Engineer: The site on our target, Regulator of G protein signaling 18 from Archelosauria, sets an exposed aromatic ring among acidic and polar side chains. A binder has to cover that ring while satisfying neighbours that would otherwise be happy in water.

The target sequence, possibly a single domain, is: MNIQYAQFHKAIFCFLSSVSPEEAMKWGESFDKLLSQKDGLDAFTKFLKTEFSEENIEFWMACEDYKKSKTTNELFPKAKTIYEMFIRKDAPKEVNLDFKTKEVTSQNIEQPVITTFDAAQNTVYRLMEQDSYPRFLRSDLYLNLVKGRNPGRPTLRRRSRSFTVNDFQGVRPDFTIWH

The starting minibinder, 70 residues long, is: QFFADDDDESGSGEERLQRARNRLERFRAFDHEEYDRMSEGERREFRRELRSAKQRVRDEAERLRRERQQ

Backbone model:
């Protein structure tokens, strides 16, 4: 009895956390709408991981968390962490910033304030909006959410017959693996 | 090196930018099962080269912008 009740409760919880097609369609209206909702942020993060590019959204999220700091004492360790992870030359998750933005940000972390990362965050936001966001909207991940995922489509069962629309598979081609 | 970095400076700015974008796309589309089988050191090198490919696209786009302003 307890096992059946737990499985039933789990199934209801999973259903309530599902993304509706209506919500997913709103994400296509603007990049702001995609990032303003947790489910949108999670879906976009999953997409960026398929392209090995999740550092951009991780940096953006770290900057959002940084700006929620309530005291100057909270700012210093967060600013140091963000700089060391995302900004400095050869950082483990270095984001792609122009020289001027990187220079200004590097100077600003010496005395961090709430706005320390705003220029860098905006630069990365615009890079994602102009490049990654359009690809996300064309991705199978997004299209399946908007269409409610048709169970009759056998795209995963037959890769050679999945699509004649190469522009979606073009972003994920199975090119030569040379190692 | 995972994908050849073509230093061919021939062609228009549009052609150079497209070659840089094509190289970047090969990283983005890399097979994830193969990536997961790589060593930690190989994965770090892959990510470094991917960052370099992204930087090359930005550099070629900047060159083209400057050329069009002349």
């Amino acid at each position: 009895m307890n096992i059946q009740y737990a499985q039933f409760h789990k199934a209801i919880f999973c259903f309530l956390s599902s993304v509706s097609p209506e919500e997913a369609m709103k994400w296509g209206e603007s990049f702001d709408k995609l990032l303003s909702q947790k489910d949108g942020l999670d879906a976009f993060t999953k997409f960026l991981k398929t392209e090995f590019s999740e550092e951009n959204i991780e940096f953006w999220m770290a900057c959002e968390d940084y700006k929620k700091s309530k005291t100057t004492n909270e700012l210093f360790p967060k600013a140091k962490t963000i700089y060391e992870m995302f900004i400095r030359k050869d950082a483990p998750k270095e984001v792609n910033l122009d020289f001027k933005t990187k220079e200004v940000t590097s100077q600003n972390i010496e005395q961090p304030v709430i706005t320390t990362f705003d220029a860098a965050q905006n630069t990365v936001y615009r890079l994602m909006e102009q490049d990654s966001y359009p690809r996300f909207l064309r991705s199978d991940l997004y299209l399946n959410l908007v269409k409610g995922r048709n169970p009759g489509r056998p795209t995963l069962r037959r890769r050679s017959r999945s699509f004649t629309v190469n522009d979606f598979q073009g972003v994920r081609p199975d090119f030569t693996i040379w190692h | 090196q995972f994908f050849a970095d073509d230093d061919d400076e021939s062609g228009s700015g549009e052609e150079r930018l497209q070659r840089a974008r094509n190289r970047l796309e090969r990283f983005r589309a890399f097979d994830h099962e193969e990536y997961d089988r790589m060593s930690e050191g190989e994965r770090r090198e892959f990510r470094r080269e991917l960052r370099s490919a992204k930087q090359r696209v930005r550099d070629e786009a900047e060159r083209l912008r400057r050329e069009r302003q002349q």

How do they meet?

Analyst: Every structure and outcome here is computed, not measured. The binder's Phe30, His32, Tyr35, Phe46, Arg47 and Leu50 gather around the target's Phe52. Binder Arg28, Arg47, Arg51 and Lys54 pair with target carboxylates, and binder Arg58 hydrogen-bonds to target Asn96.

Engineer: Does A4P, in the binder's N-terminal loop, make it a weaker binder?

Analyst: No, it is predicted to be a stronger one. Neither alanine nor proline makes steady contact with the target. The binder settles differently, and its Arg58 loses its hydrogen bonds to target Asn96. Proline restricts the backbone, but the contacts don't explain the gain. This mutant becomes the baseline.

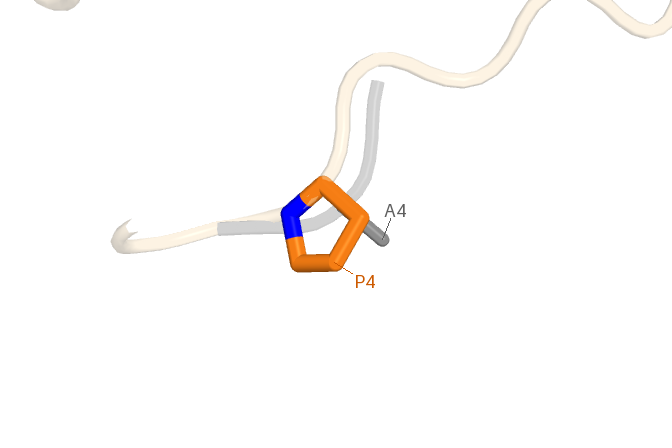
A4P, with the old side chain in gray and the new in orange; target residues, blue in these close-ups, are too distant to appear. In every panel, a dashed line is a polar contact in that particular model; the description keeps to bonds found in a majority of the models.

Engineer: Does R28S, in the first helix, sacrifice binding strength?

Analyst: Yes, a great deal of predicted strength. Binder Arg28 forms salt bridges with target Glu51 and Asp131, despite lying near the positive Arg135. Serine is short and neutral, and only grazes target Thr50 and Phe52. As the binder moves, its Arg47 also lets go of Phe52 and Glu54. The acidic pair probably needs a long, positive partner. The baseline stays.

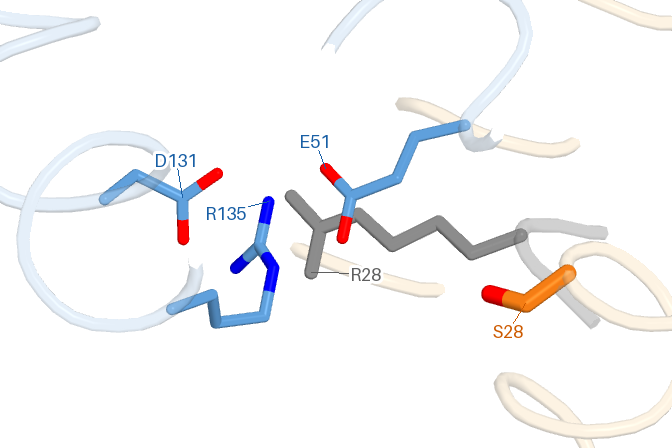
R28S beside target Glu51, Asp131 and Arg135.

Engineer: Classify the effect of R51P, in the third helix, on affinity: enhancing, neutral or detrimental?

Analyst: Severely detrimental, in the prediction. Binder Arg51 lies against target Glu94 and Asn96, with a salt bridge to the former and a hydrogen bond from its own backbone to the latter. With proline, no reliable placement emerges. Proline lacks the amide hydrogen a helix needs, so distortion is a likely cause. The edit is dropped.

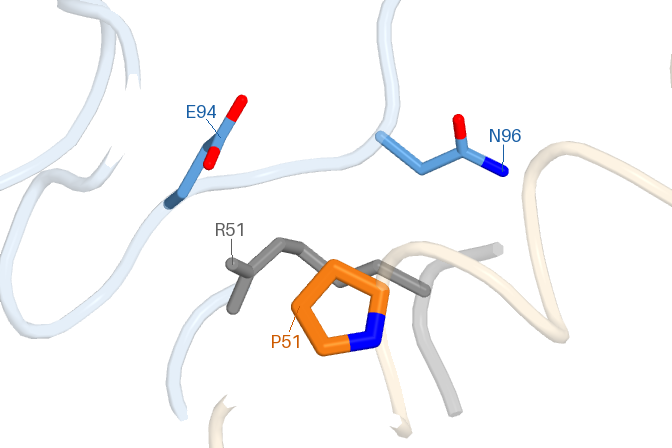
R51P with target Glu94 and Asn96.

Engineer: Does R51F, at the same position, weaken the binder?

Analyst: No, the modelled binding is stronger. Phenylalanine still rests against target Glu94 and Asn96, although the salt bridge and backbone hydrogen bond are gone. In the adjusted complex, binder Arg58 and the backbone of Lys54 regain hydrogen bonds to Asn96. So this position doesn't need a charge, and a nonpolar side chain that fits a helix seems to suit the target's loop. R51F joins the baseline.

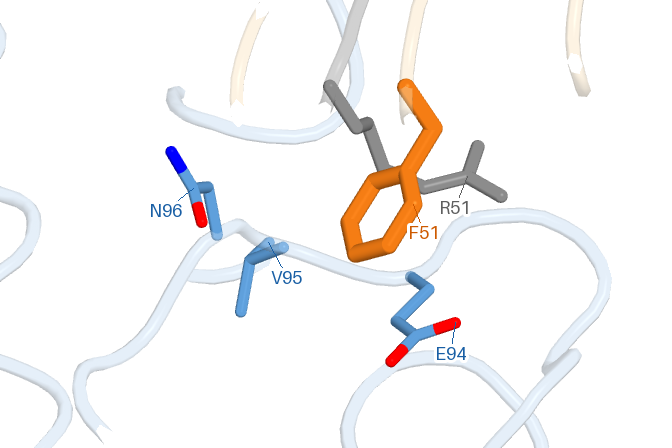
R51F near target Glu94, Val95 and Asn96.

Engineer: Does H32Q+E33H+E34W, in the second helix, cost any strength?

Analyst: No, predicted strength is about preserved. Binder His32 touches target Thr50 and Phe52 and hydrogen-bonds to the Thr50 backbone, whereas glutamine keeps only the Phe52 contact. Position 33 loses a faint brush with target Tyr5, and position 34 stays clear of the target even as tryptophan. The hydrogen bond looks dispensable, at least in this combination. We keep the baseline.

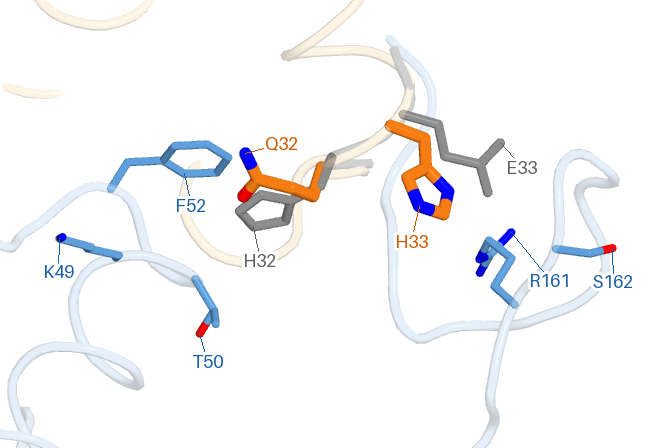
H32Q and E33H, with target residues including Lys49, Thr50 and Phe52.

Engineer: How would you classify F51L+R58I+E62Q, all in the third helix?

Analyst: As enhancing predicted affinity. Binder Leu51 touches target Val95 as well as Glu94 and Asn96, and its backbone hydrogen-bonds to Asn96. Ile58 gives up arginine's hydrogen bonds to Asn96 and its contacts with Leu97 and Asp98, but stays against Asn96 and reaches target Leu127, a natural partner for an aliphatic group. Position 62 has no steady contact before or after.

Elsewhere, binder Gln55 gains a hydrogen bond to Asn96 while the Lys54 backbone loses its own, and Arg28 and Arg47 gain salt bridges to target Glu51 and Glu55 respectively. Better nonpolar fit is a plausible cause, but no single edit can take the credit. All three enter the baseline.

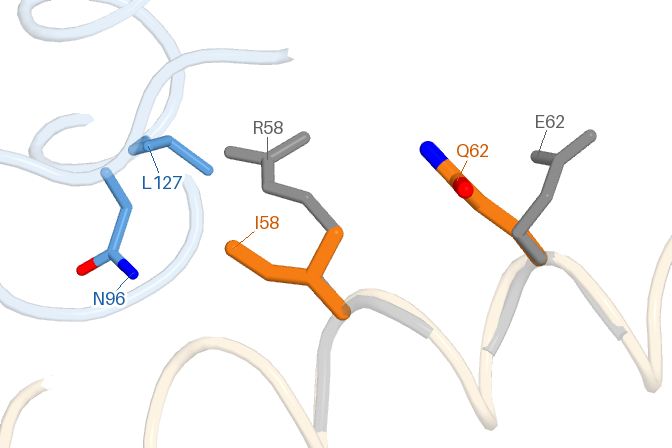
R58I and E62Q, with target Asn96 and Leu127.

Engineer: Is the binder weaker with E33R+F46G+K54D, across the second and third helices?

Analyst: Yes, predicted to be far weaker. The complex is too uncertain to read new contacts from. Binder Glu33 has no steady partner to lose, but Phe46 lies against target Phe52, and Lys54 hydrogen-bonds to target Ser53 and pairs with Glu55. Glycine removes a ring and tends to loosen a helix, while aspartate would set a negative charge beside Glu55. Either could hurt, and this mutant can't separate them. The baseline stands.

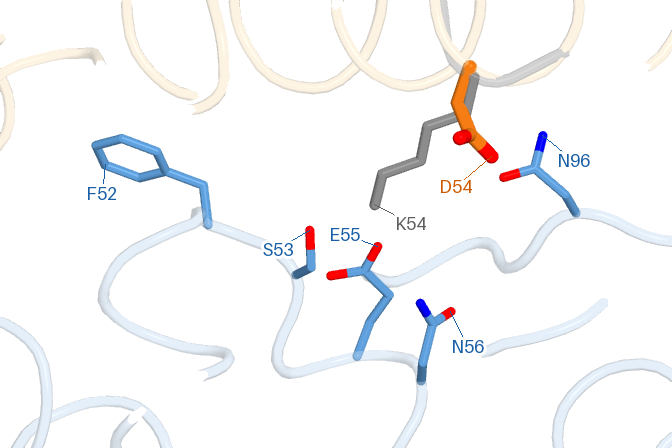
K54D laid onto the baseline pose, near target Phe52, Ser53, Glu55, Asn56 and Asn96.

Engineer: Does F27I+F30Y+L51V, spanning the first helix, the following loop and the third helix, sacrifice strength?

Analyst: Yes, the expected loss is large. Binder position 27 still just skims target Phe52, and Tyr30 touches it as Phe30 does. Val51 keeps contact with target Asn96 but loses Glu94, Val95 and the backbone hydrogen bond. Binder Arg47 leaves Phe52 and Lys54 parts from Glu55, while His32 finds the backbone of target Lys49. Valine is shorter than leucine and less suited to a helix, which may contribute, though the other edits could too. None is kept.

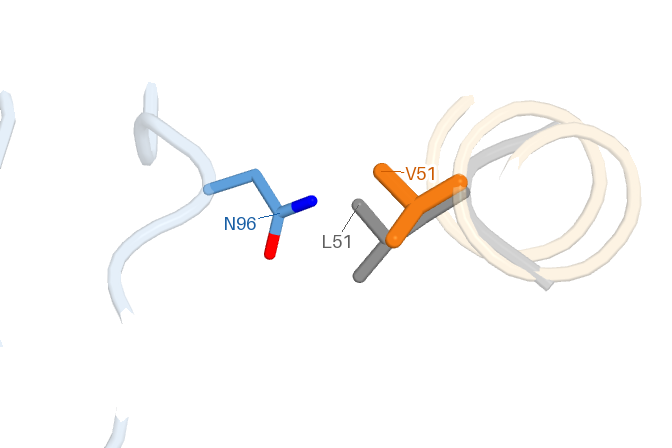
L51V next to target Asn96.

Engineer: Is E33M+R47H+K54I, in the second and third helices, enhancing, neutral or detrimental?

Analyst: Strongly detrimental to predicted affinity. No dependable binding arrangement appears. In the baseline, binder Glu33 is free, while Arg47 lies on target Phe52, hydrogen-bonds to its backbone and pairs with Glu54 and Glu55. Histidine is shorter and mostly neutral, and isoleucine cannot supply Lys54's polar links to Ser53 and Glu55. Removing both positive charges from this acidic stretch is my inferred cause, with the individual shares unknown. The baseline is unchanged.

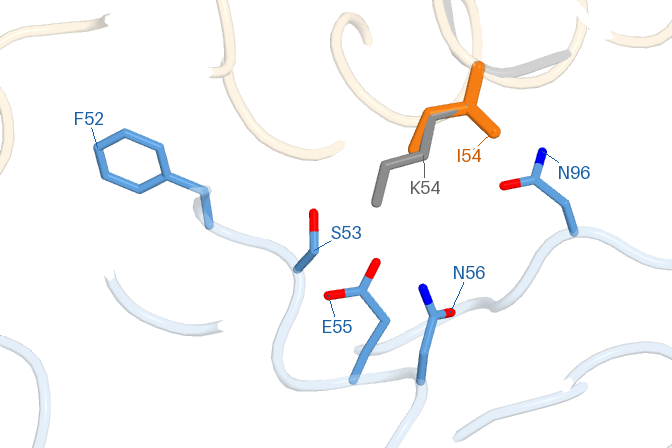
K54I laid onto the baseline pose, with target Phe52, Ser53, Glu55, Asn56 and Asn96.

Engineer: Does R28Q+Y35F+L51W, one edit in each helix, make a weaker binder?

Analyst: Yes, the prediction is weaker. Binder Gln28 touches target Glu51 and hydrogen-bonds to Arg135, but the salt bridges to Glu51 and Asp131 are gone. Phe35 keeps tyrosine's contact with target Phe52. Trp51 stays against Glu94 and Asn96, retains the backbone hydrogen bond and adds one to the backbone of target Val95. Binder Arg47 loses Phe52 and Glu54. The missing charge at 28 is a reasonable suspect given R28S, but it isn't isolated here. We stay with the baseline.

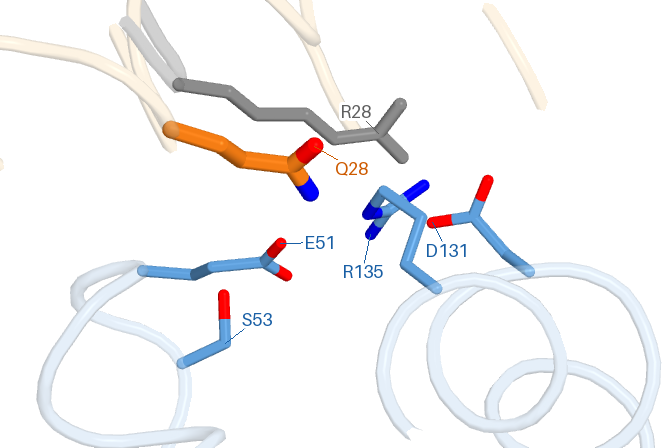
R28Q among target Glu51, Ser53, Asp131 and Arg135.

Engineer: Does E33D alone, in the second helix, give up strength?

Analyst: No, computed strength is much the same. Binder Glu33 has no steady partner, and aspartate only brushes target Asn2 and Tyr5 as the binder resettles. Shortening a peripheral side chain while keeping its charge apparently matters little. It isn't carried forward.

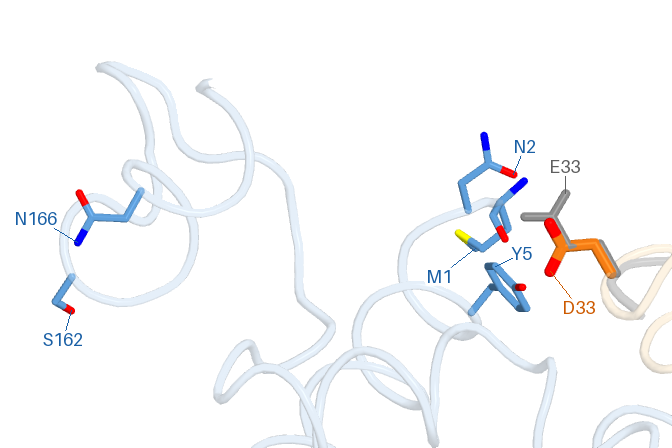
E33D, with target residues including Met1, Asn2 and Tyr5.

Engineer: How do you classify Y35F on its own, in that same helix?

Analyst: Roughly neutral for predicted affinity. Either ring lies against target Phe52, so the hydroxyl seems unnecessary. Binder Arg47 loses its Phe52 contacts and its salt bridge to Glu55 here without an evident penalty. That cautions against blaming other mutants' losses on Arg47's movement alone. The baseline keeps Tyr35.

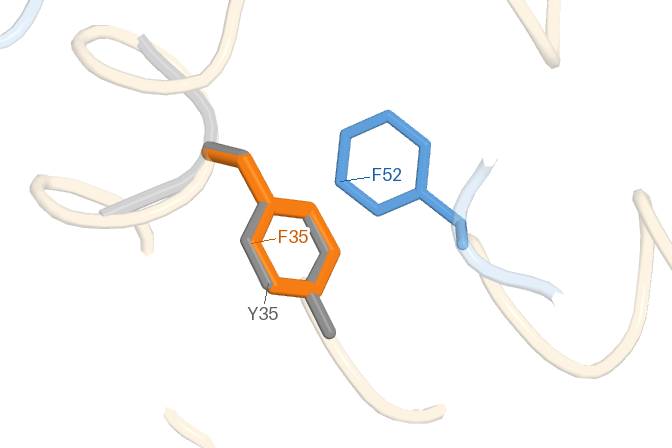
Y35F beside target Phe52.

Engineer: Does F46V, in the third helix, weaken binding?

Analyst: Yes, by a wide margin in the model. Binder Phe46 touches target Phe52, whereas valine makes no steady target contact. Binder Phe30 and Arg47 also come away from Phe52. The large ring probably helps shape the pocket around that residue, which also fits the result for the mutant containing F46G. Phe46 stays.

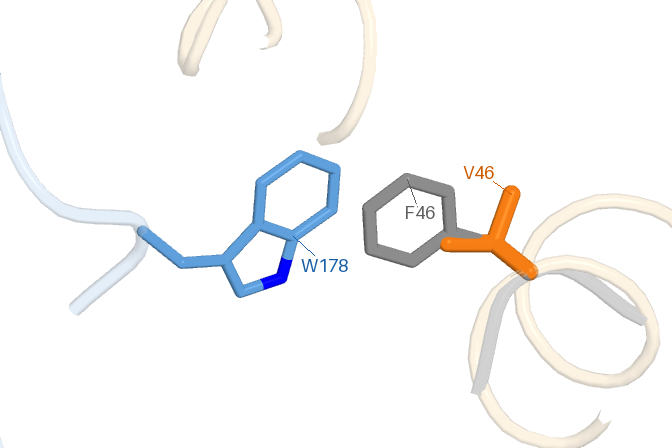
F46V, with target Trp178.

Engineer: Does R28Y, back in the first helix, sacrifice strength?

Analyst: Yes, predicted strength falls sharply. Tyrosine touches target Glu51 and hydrogen-bonds to Arg135, but cannot replace the salt bridges to Glu51 and Asp131. The binder repositions: its His32 trades the target's Thr50 backbone for that of Lys49, its Arg47 leaves Phe52, and its Glu40 and Arg44 meet target Pro92 and Asp90. Every mutant lacking Arg28 fares worse, which suggests that neither bulk nor hydrogen bonding substitutes for its charge. The baseline holds.

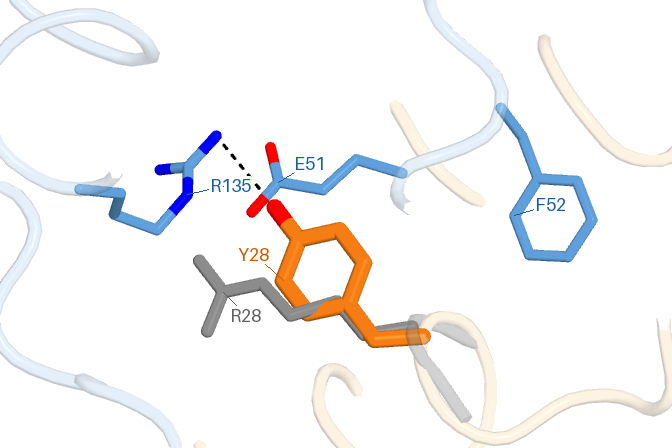
R28Y with target Glu51, Phe52 and Arg135.

Engineer: And is E33Y, in the second helix, enhancing, neutral or detrimental?

Analyst: Approximately neutral, as predicted affinity goes. The binder's placement changes, but neither glutamate nor tyrosine engages the target steadily. An aromatic ring seems to add nothing without a surface to rest on, so the edit isn't adopted.

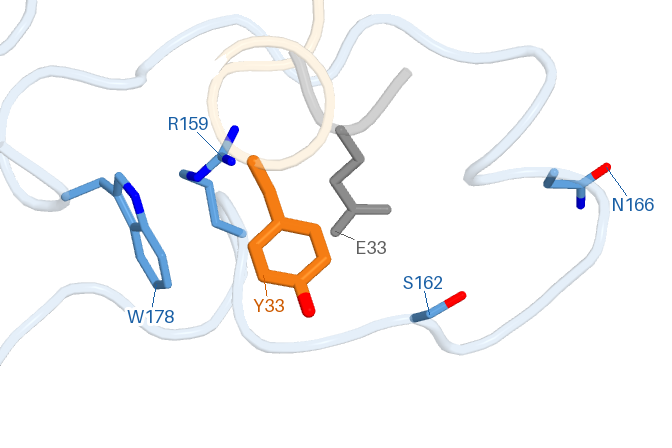
E33Y, with target Arg159, Ser162, Asn166 and Trp178.

Engineer: Which design comes out best overall?

Analyst: The one carrying A4P+R51L+R58I+E62Q relative to the start. It is predicted to bind far better than the starting design, with a confidently modelled interface.

Its sequence is: QFFPDDDDESGSGEERLQRARNRLERFRAFDHEEYDRMSEGERREFRRELLSAKQRVIDEAQRLRRERQQ

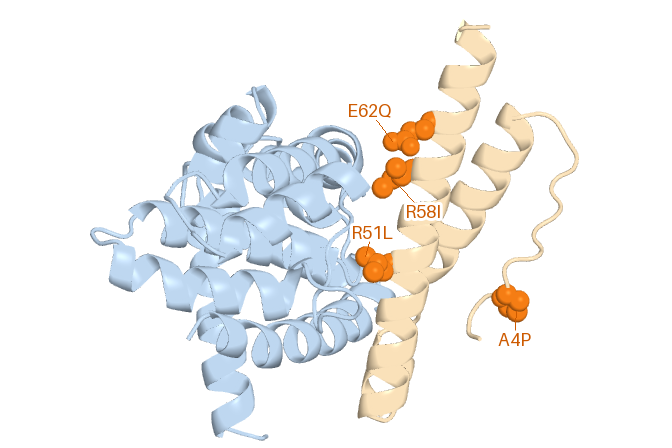
The final complex, with the target pale blue, the binder pale orange and the side chains that differ from the start as orange spheres.

Engineer: What does this target want from a binder?

Analyst: The predictions favor a pocket around target Phe52, lined by binder Phe30, His32, Tyr35, Phe46, Arg47 and Leu50. Position 46 appears to need a large ring, while 35 accepts phenylalanine or tyrosine.

Around that pocket, they favor long, positive side chains: binder Arg28 for target Glu51 and Asp131, Arg47 for Glu54 and Glu55, and Lys54 for Ser53 and Glu55. The evidence is firmest for Arg28, since the other two change only in combinations.

Along the target's Glu94 to Asn96 loop, they favor a nonpolar residue at binder position 51, either phenylalanine or, together with Ile58 and Gln62, leucine. In that combination Ile58 reaches target Leu127 and Gln55 hydrogen-bonds to Asn96. Pro4 is favored for reasons the contacts don't reveal, and position 33 offers little to gain.

They argue against proline at 51, shrinking Phe46 and stripping positive charge from the face that meets the target's acidic residues.